The target is a globin from the snail Biomphalaria.

Target sequence: MSLSDADKKALDASWKKLTAGADGKKNAGINLVLWMFANVPNMRAQFSKFNANQSDDALKGDAEFIKQVNVIVAALDGLLQSVNNPGQLQANLDKLAKSHVNLKIGLEFFGPLQQNIHSFIESALGVGAGSDEPKAWGNLIAAFNETLKKA

Starting nanobody, numbered sequentially along the chain: EVQLVESGGGLVQPGGSLRLSCAASGFDFRFYNMSWVRQAPGKGLEWVATITFFEGKTDYVDSVKGRFTISRDNAKKSLYLQMNSLRAEDTAVYYCAAARSKEEYGGLNFEYRGQGTLVTVSS

Predicted complex (target, then binder):
């Protein structure tokens, strides 16, 4: 539901690190989506505009996959840019939850994401399980999941 | 079953070169930070090098900088260590290891570690 001040600080700092450099947002998005394909059951089947069962290299060269990655990154970036504005954050969460309900994509996918996102963040940033960053990302997904339940 | 299987060790003269390989299976190699660690005869473990998953950044213990190069091939699930200008003090069993955090590989508390391959640098 609500993000603590520590959560907001950790999210802002970590997003800057994950997206640093040339094409940083695209690279972060590719890594996250490939990780989701490996770590969220049946996630691949939710994408019909490209063959999600291709190899990683083939996906990186697939224009429809890259288009989807950019959509996901833009949505995530919008959430991260709004963490210090609770009204805007909730509006963005509401919009994302509504779009996922319309696509019939629910907690069967976002529950496992909430449970497992810490491991992606730990490895990507090289930080331990007790660190602020993995916890904050789990709390962000939890806030989305709370919104999704109400939609 | 997780496996990390090192190869490429052997006897080499000082100044020589060796290339170590590590074949990984049983876990998703793509999303782990991978390291080489070594244990010289009668000594404790020493961290040698790490290559990160996210940006492929490398870091090395000072004694091997400029001589050793760590690399990875995610498609082949393989980790490599090119060792040049070898010295007697590089003699050790070399282990391939996997971890997620700097606290793990900096503290030598790896999630997975292989059985090792022996490198002997001797005249």

All structures and binding changes here are computed predictions, not measurements.

In our computational screen, R100W is predicted to weaken binding greatly. Binder Arg100, in CDR3, rests against target Ser123, whereas the tryptophan variant cannot be placed reliably. A rigid, uncharged ring may suit this site less than a flexible cation.

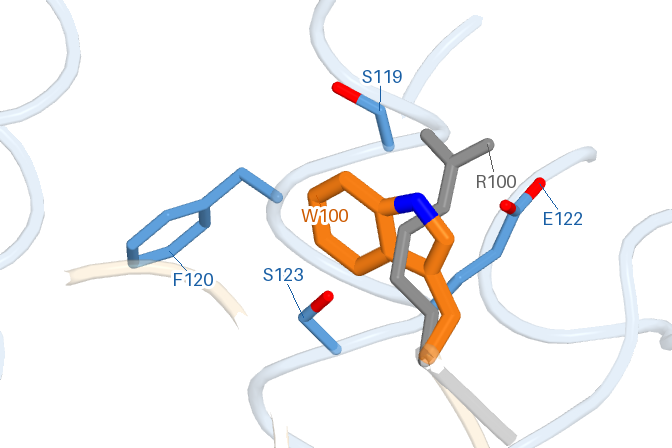
R100W overlaid on the parent pose near target Ser119, Phe120, Glu122 and Ser123, with the old side chain gray, the new one orange and target residues blue. Here and below, any dashes link polar atoms that lie close in one sampled model; a bond that most other predictions lack is treated as absent in the text.

Per the model, R100K moves binding upward. Lysine keeps the contact with target Ser123 and adds a hydrogen bond to Ser119 and a salt bridge to Glu122, suggesting that its compact charged tip fits this polar patch better. This variant becomes the parent sequence.

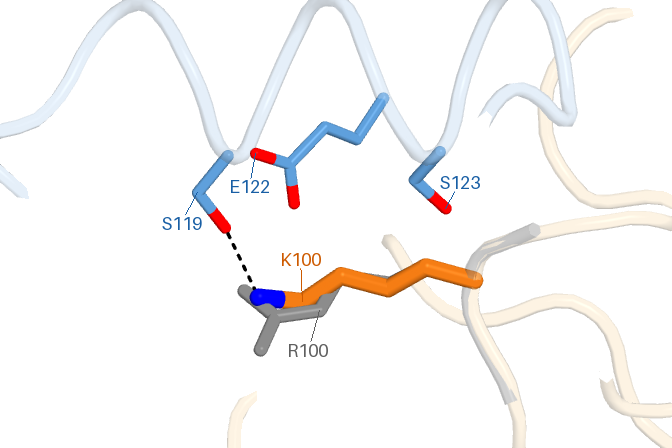
R100K beside target Ser119, Glu122 and Ser123.

The predicted verdict on F53T is much worse binding. In CDR2, Phe53 lies against target Asn31, Phe120, Ser123 and Ala124. Threonine, probably too small to cover that surface, yields no dependable binding mode.

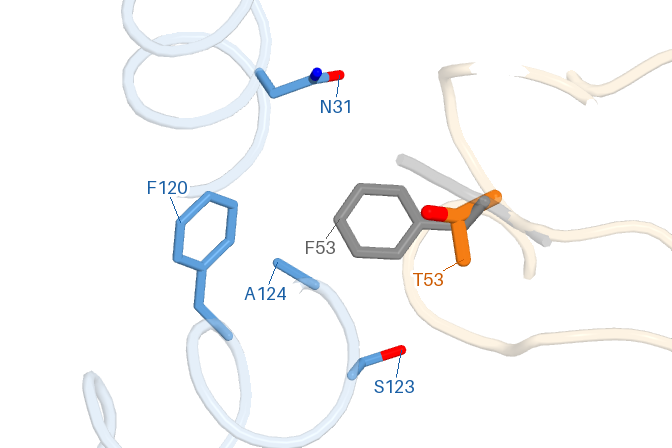
F53T overlaid on the parent pose, with target Asn31, Phe120, Ser123 and Ala124.

Modelled binding under D28Y is impaired. Asp28 in CDR1 hydrogen-bonds to target Asn39, while tyrosine instead contacts Ala38 and bonds to its backbone. The exchange apparently does not repay the loss of the aspartate.

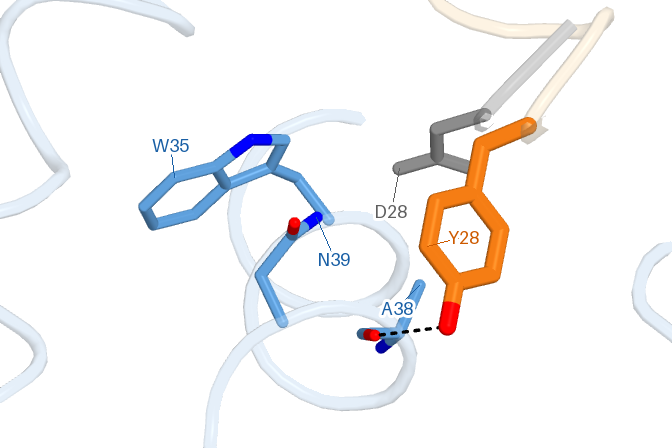
D28Y near target Trp35, Ala38 and Asn39.

Under K100Q, the interface is expected to become far weaker. Glutamine can hydrogen-bond but lacks the charge that pairs binder Lys100 with target Glu122, which may be why the variant's placement is uncertain.

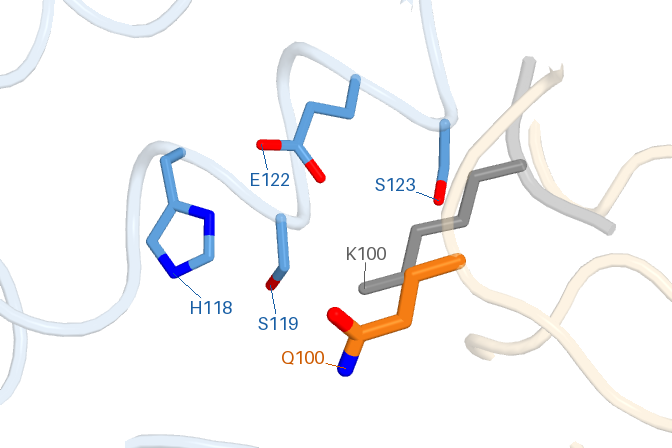
K100Q with target His118, Ser119, Glu122 and Ser123.

In predicted binding, the F31Y variant is severely impaired. Phe31 in CDR1 sits against target Leu34 and Trp35, with a backbone hydrogen bond to Ser123. Tyrosine gives no credible complex, perhaps because this nonpolar patch cannot accommodate its hydroxyl.

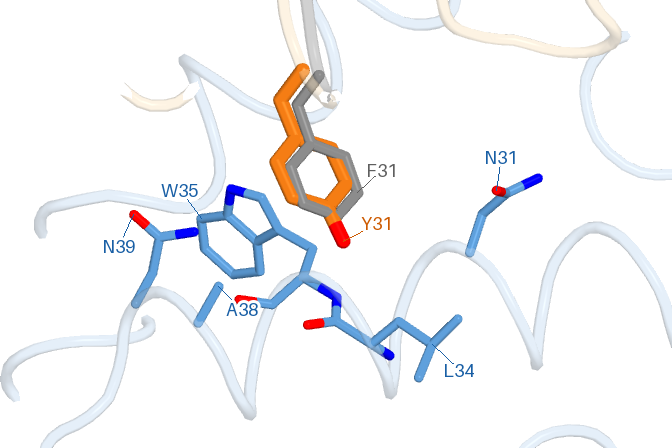
F31Y among target Asn31, Leu34, Trp35, Ala38 and Asn39.

Our screen predicts that F53Y sharply weakens binding. The fit of binder Phe53 against target Asn31, Phe120, Ser123 and Ala124 gives way to an uncertain arrangement. Taken with threonine, this suggests a site that needs a large nonpolar group but has little spare room.

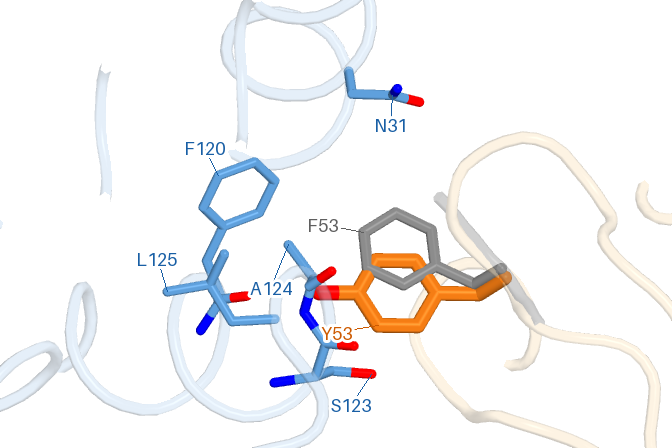
F53Y overlaid on the parent pose, with target Asn31, Phe120, Ser123, Ala124 and Leu125.

Per the model, binding after E55F rises relative to the parent sequence. Glu55 in CDR2 has no persistent target contact, but phenylalanine reaches target Leu18, plausibly burying hydrophobic surface. The gain comes although binder Arg30 now lies near the like-charged target Arg44. E55F is carried forward alongside R100K.

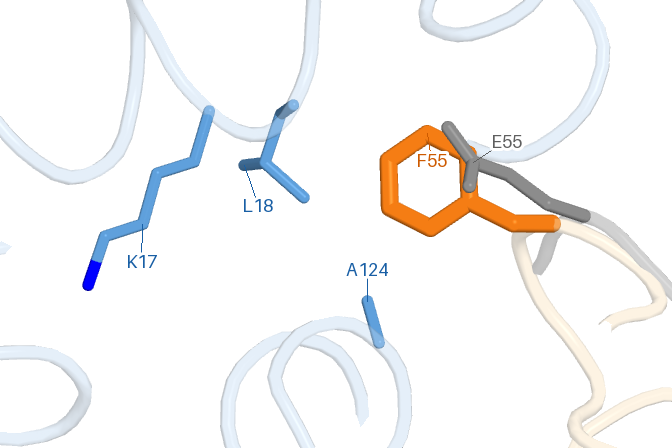
E55F near target Lys17, Leu18 and Ala124.

For N33Q, the computed verdict is greatly worsened binding. Asn33 in CDR1 hydrogen-bonds to the backbone of target Ser123. Glutamine carries the same amide on a longer stem, which may overshoot that partner, and no reliable pose emerges.

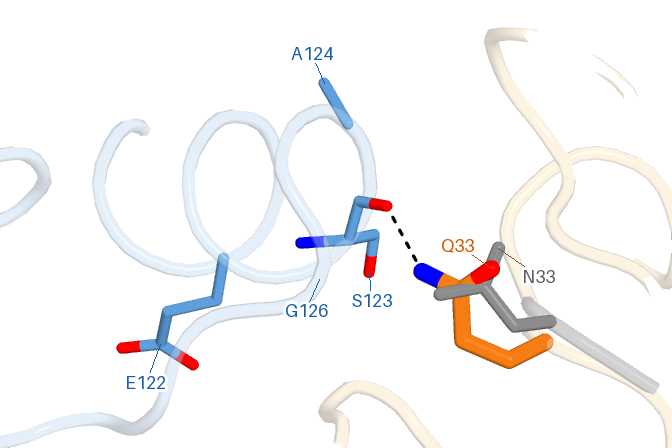
N33Q with target Glu122, Ser123, Ala124 and Gly126.

Binding under F31N is predicted to be heavily impaired. Asparagine removes the ring that meets target Leu34 and Trp35, and the binder's position becomes unclear. Both replacements for Phe31 add polarity, consistent with a preference for a hydrophobic side chain.

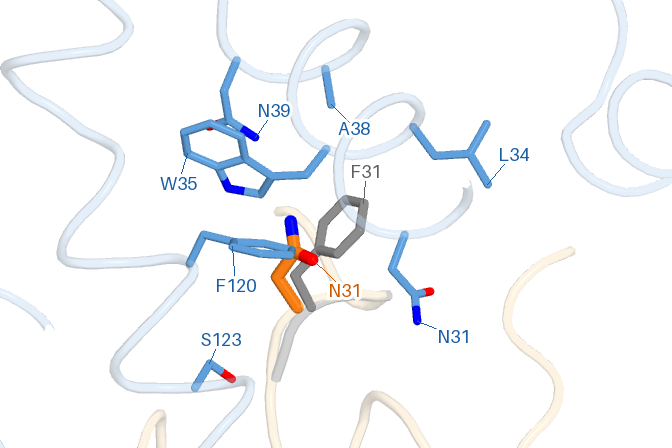
F31N overlaid on the parent pose, with target residues including Leu34, Trp35 and Ser123.

With Y32V, the modelled interface becomes much weaker. Either residue at this CDR1 position only grazes target Ser123, but with valine, binder Lys100 loses its hydrogen bond to target Ser119 and its contact with Ser123. Tyr32 may therefore act indirectly, by supporting CDR3.

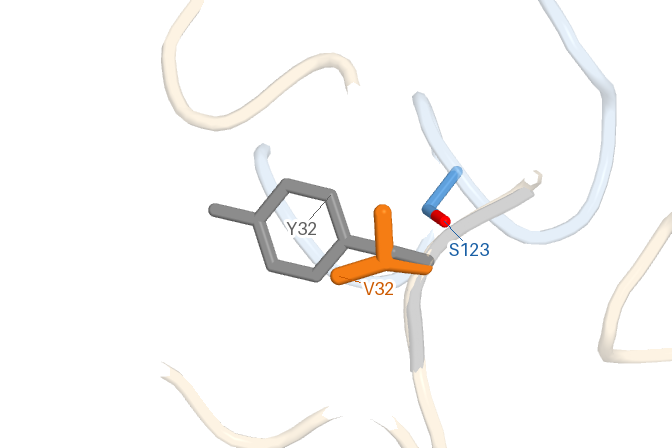
Y32V beside target Ser123.

Binding-wise, the K100L variant is predicted to be impaired. In the current parent sequence, Lys100 contacts target Ser123 and hydrogen-bonds to Ser119, although the earlier salt bridge is no longer seen. Leucine keeps only the Ser123 contact, so losing the polar tip probably accounts for the decline.

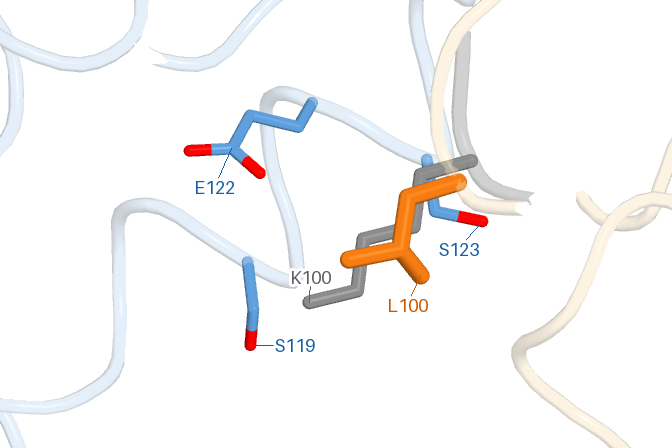
K100L with target Ser119, Glu122 and Ser123.

In the screen, F54I is predicted to weaken binding substantially. Phe54 in CDR2 nestles among target Leu18, Ala28, Asn31, Phe120 and Ala124. Isoleucine gives no trustworthy placement, suggesting that hydrophobicity is insufficient without the reach and flat shape of the ring.

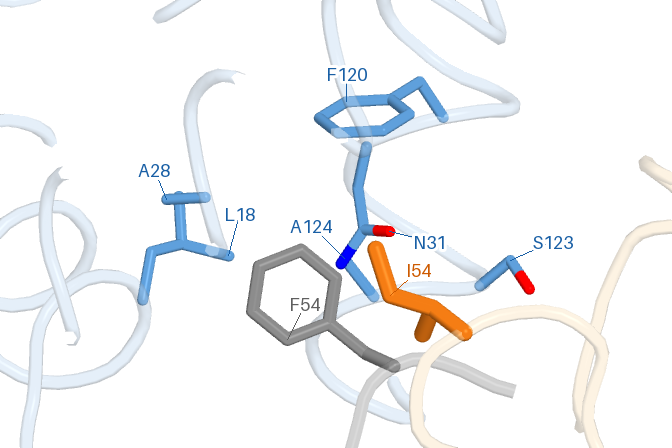
F54I among target Leu18, Ala28, Asn31, Phe120, Ser123 and Ala124.

Computed binding after S101Y moves steeply downward. Ser101 in CDR3 touches target Val127. Tyrosine keeps that contact, extends to Glu122, Gly128 and Ala129, and hydrogen-bonds to Glu122. These added contacts do not explain the loss.

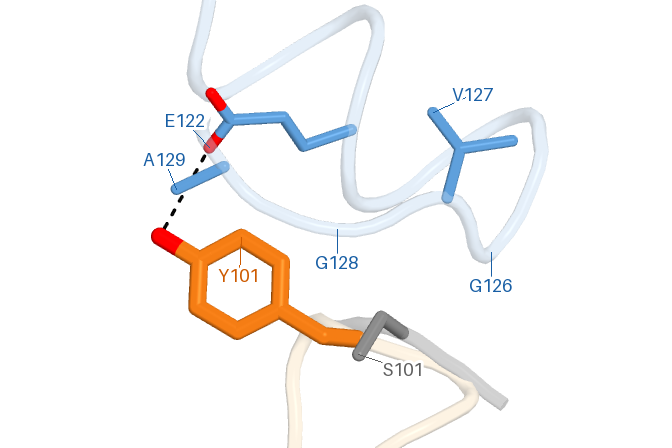
S101Y near target Glu122, Gly126, Val127, Gly128 and Ala129.

The model's verdict on G106Y is improved binding. Neither residue at this CDR3 position contacts the target consistently, but binder Lys102 now settles against target Gly126. Replacing a flexible glycine may help shape the loop, though the contacts do not establish this. G106Y joins the parent sequence.

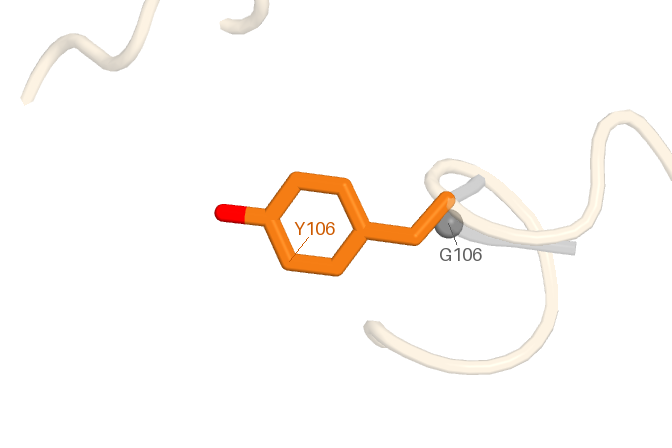
G106Y, with no target residue close enough to be drawn.

Predicted binding under D28Y, retested on the updated parent sequence, is roughly preserved. Binder Asp28 now only brushes target Ala38, while tyrosine contacts Ala38 and Asn39 and bonds to the Ala38 backbone. The substitution may cost less than before because the aspartate has no hydrogen bond to give up. It is not retained.

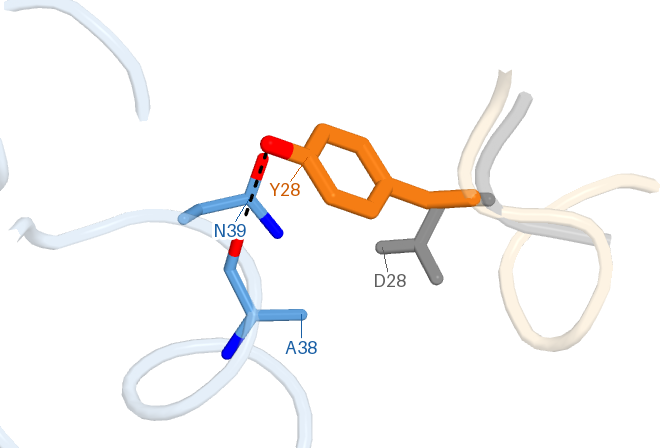
D28Y beside target Ala38 and Asn39.

Under F55Q, the interface is expected to become weaker. Binder Phe55 leans on target Leu18, whereas glutamine merely skims Lys17, Leu18 and Ala20. Phenylalanine thus outperforms both glutamate and glutamine, which points to a benefit from nonpolar contact, and it stays.

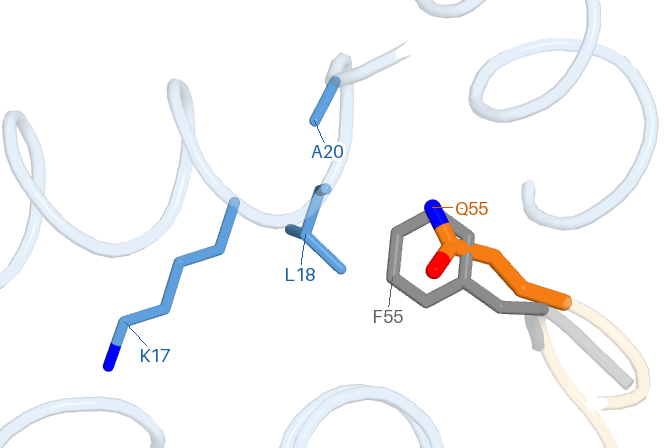
F55Q near target Lys17, Leu18 and Ala20.

The best design overall is R100K+E55F+G106Y. It is predicted to bind far better than the starting nanobody, and its interface is modelled with confidence.

Final sequence: EVQLVESGGGLVQPGGSLRLSCAASGFDFRFYNMSWVRQAPGKGLEWVATITFFFGKTDYVDSVKGRFTISRDNAKKSLYLQMNSLRAEDTAVYYCAAAKSKEEYYGLNFEYRGQGTLVTVSS

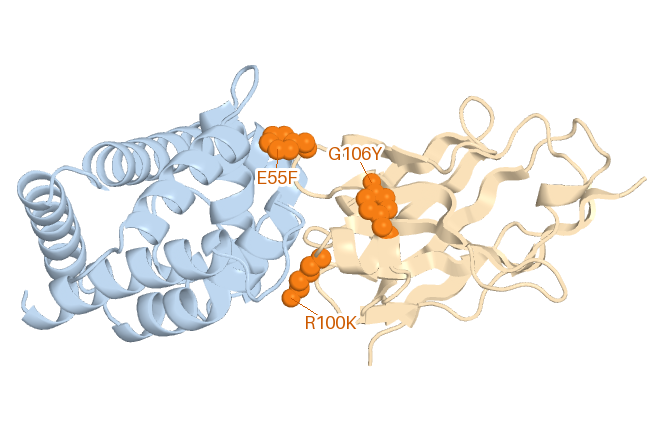
The final complex, with the target pale blue, the binder pale orange and the side chains of R100K+E55F+G106Y as orange spheres.

Against this globin, the predictions favor a hydrophobic core of binder phenylalanines: Phe31 on target Leu34 and Trp35, Phe53 and Phe54 around target Asn31, Phe120 and Ala124, and Phe55 on target Leu18. Beside this core they favor closely fitted polar groups, with binder Asn33 bonding to the backbone of target Ser123 and binder Lys100 reaching target Ser119. The salt bridge from binder Arg30 to target Asp56 and the backbone bond from binder Lys102 to target Gly126 are present in both the starting and final designs, though neither binder position is varied. Tyrosines at binder positions 32 and 106 are preferred despite little or no direct contact, possibly as loop support.

The predictions disfavor shrinking the side chains at binder positions 31, 53 and 54, adding a hydroxyl at 31 or 53, and placing a polar residue at 55. They also argue against lengthening Asn33, putting a bulky ring at 101 or using an uncharged residue at 100, and they show no benefit from tyrosine at 28.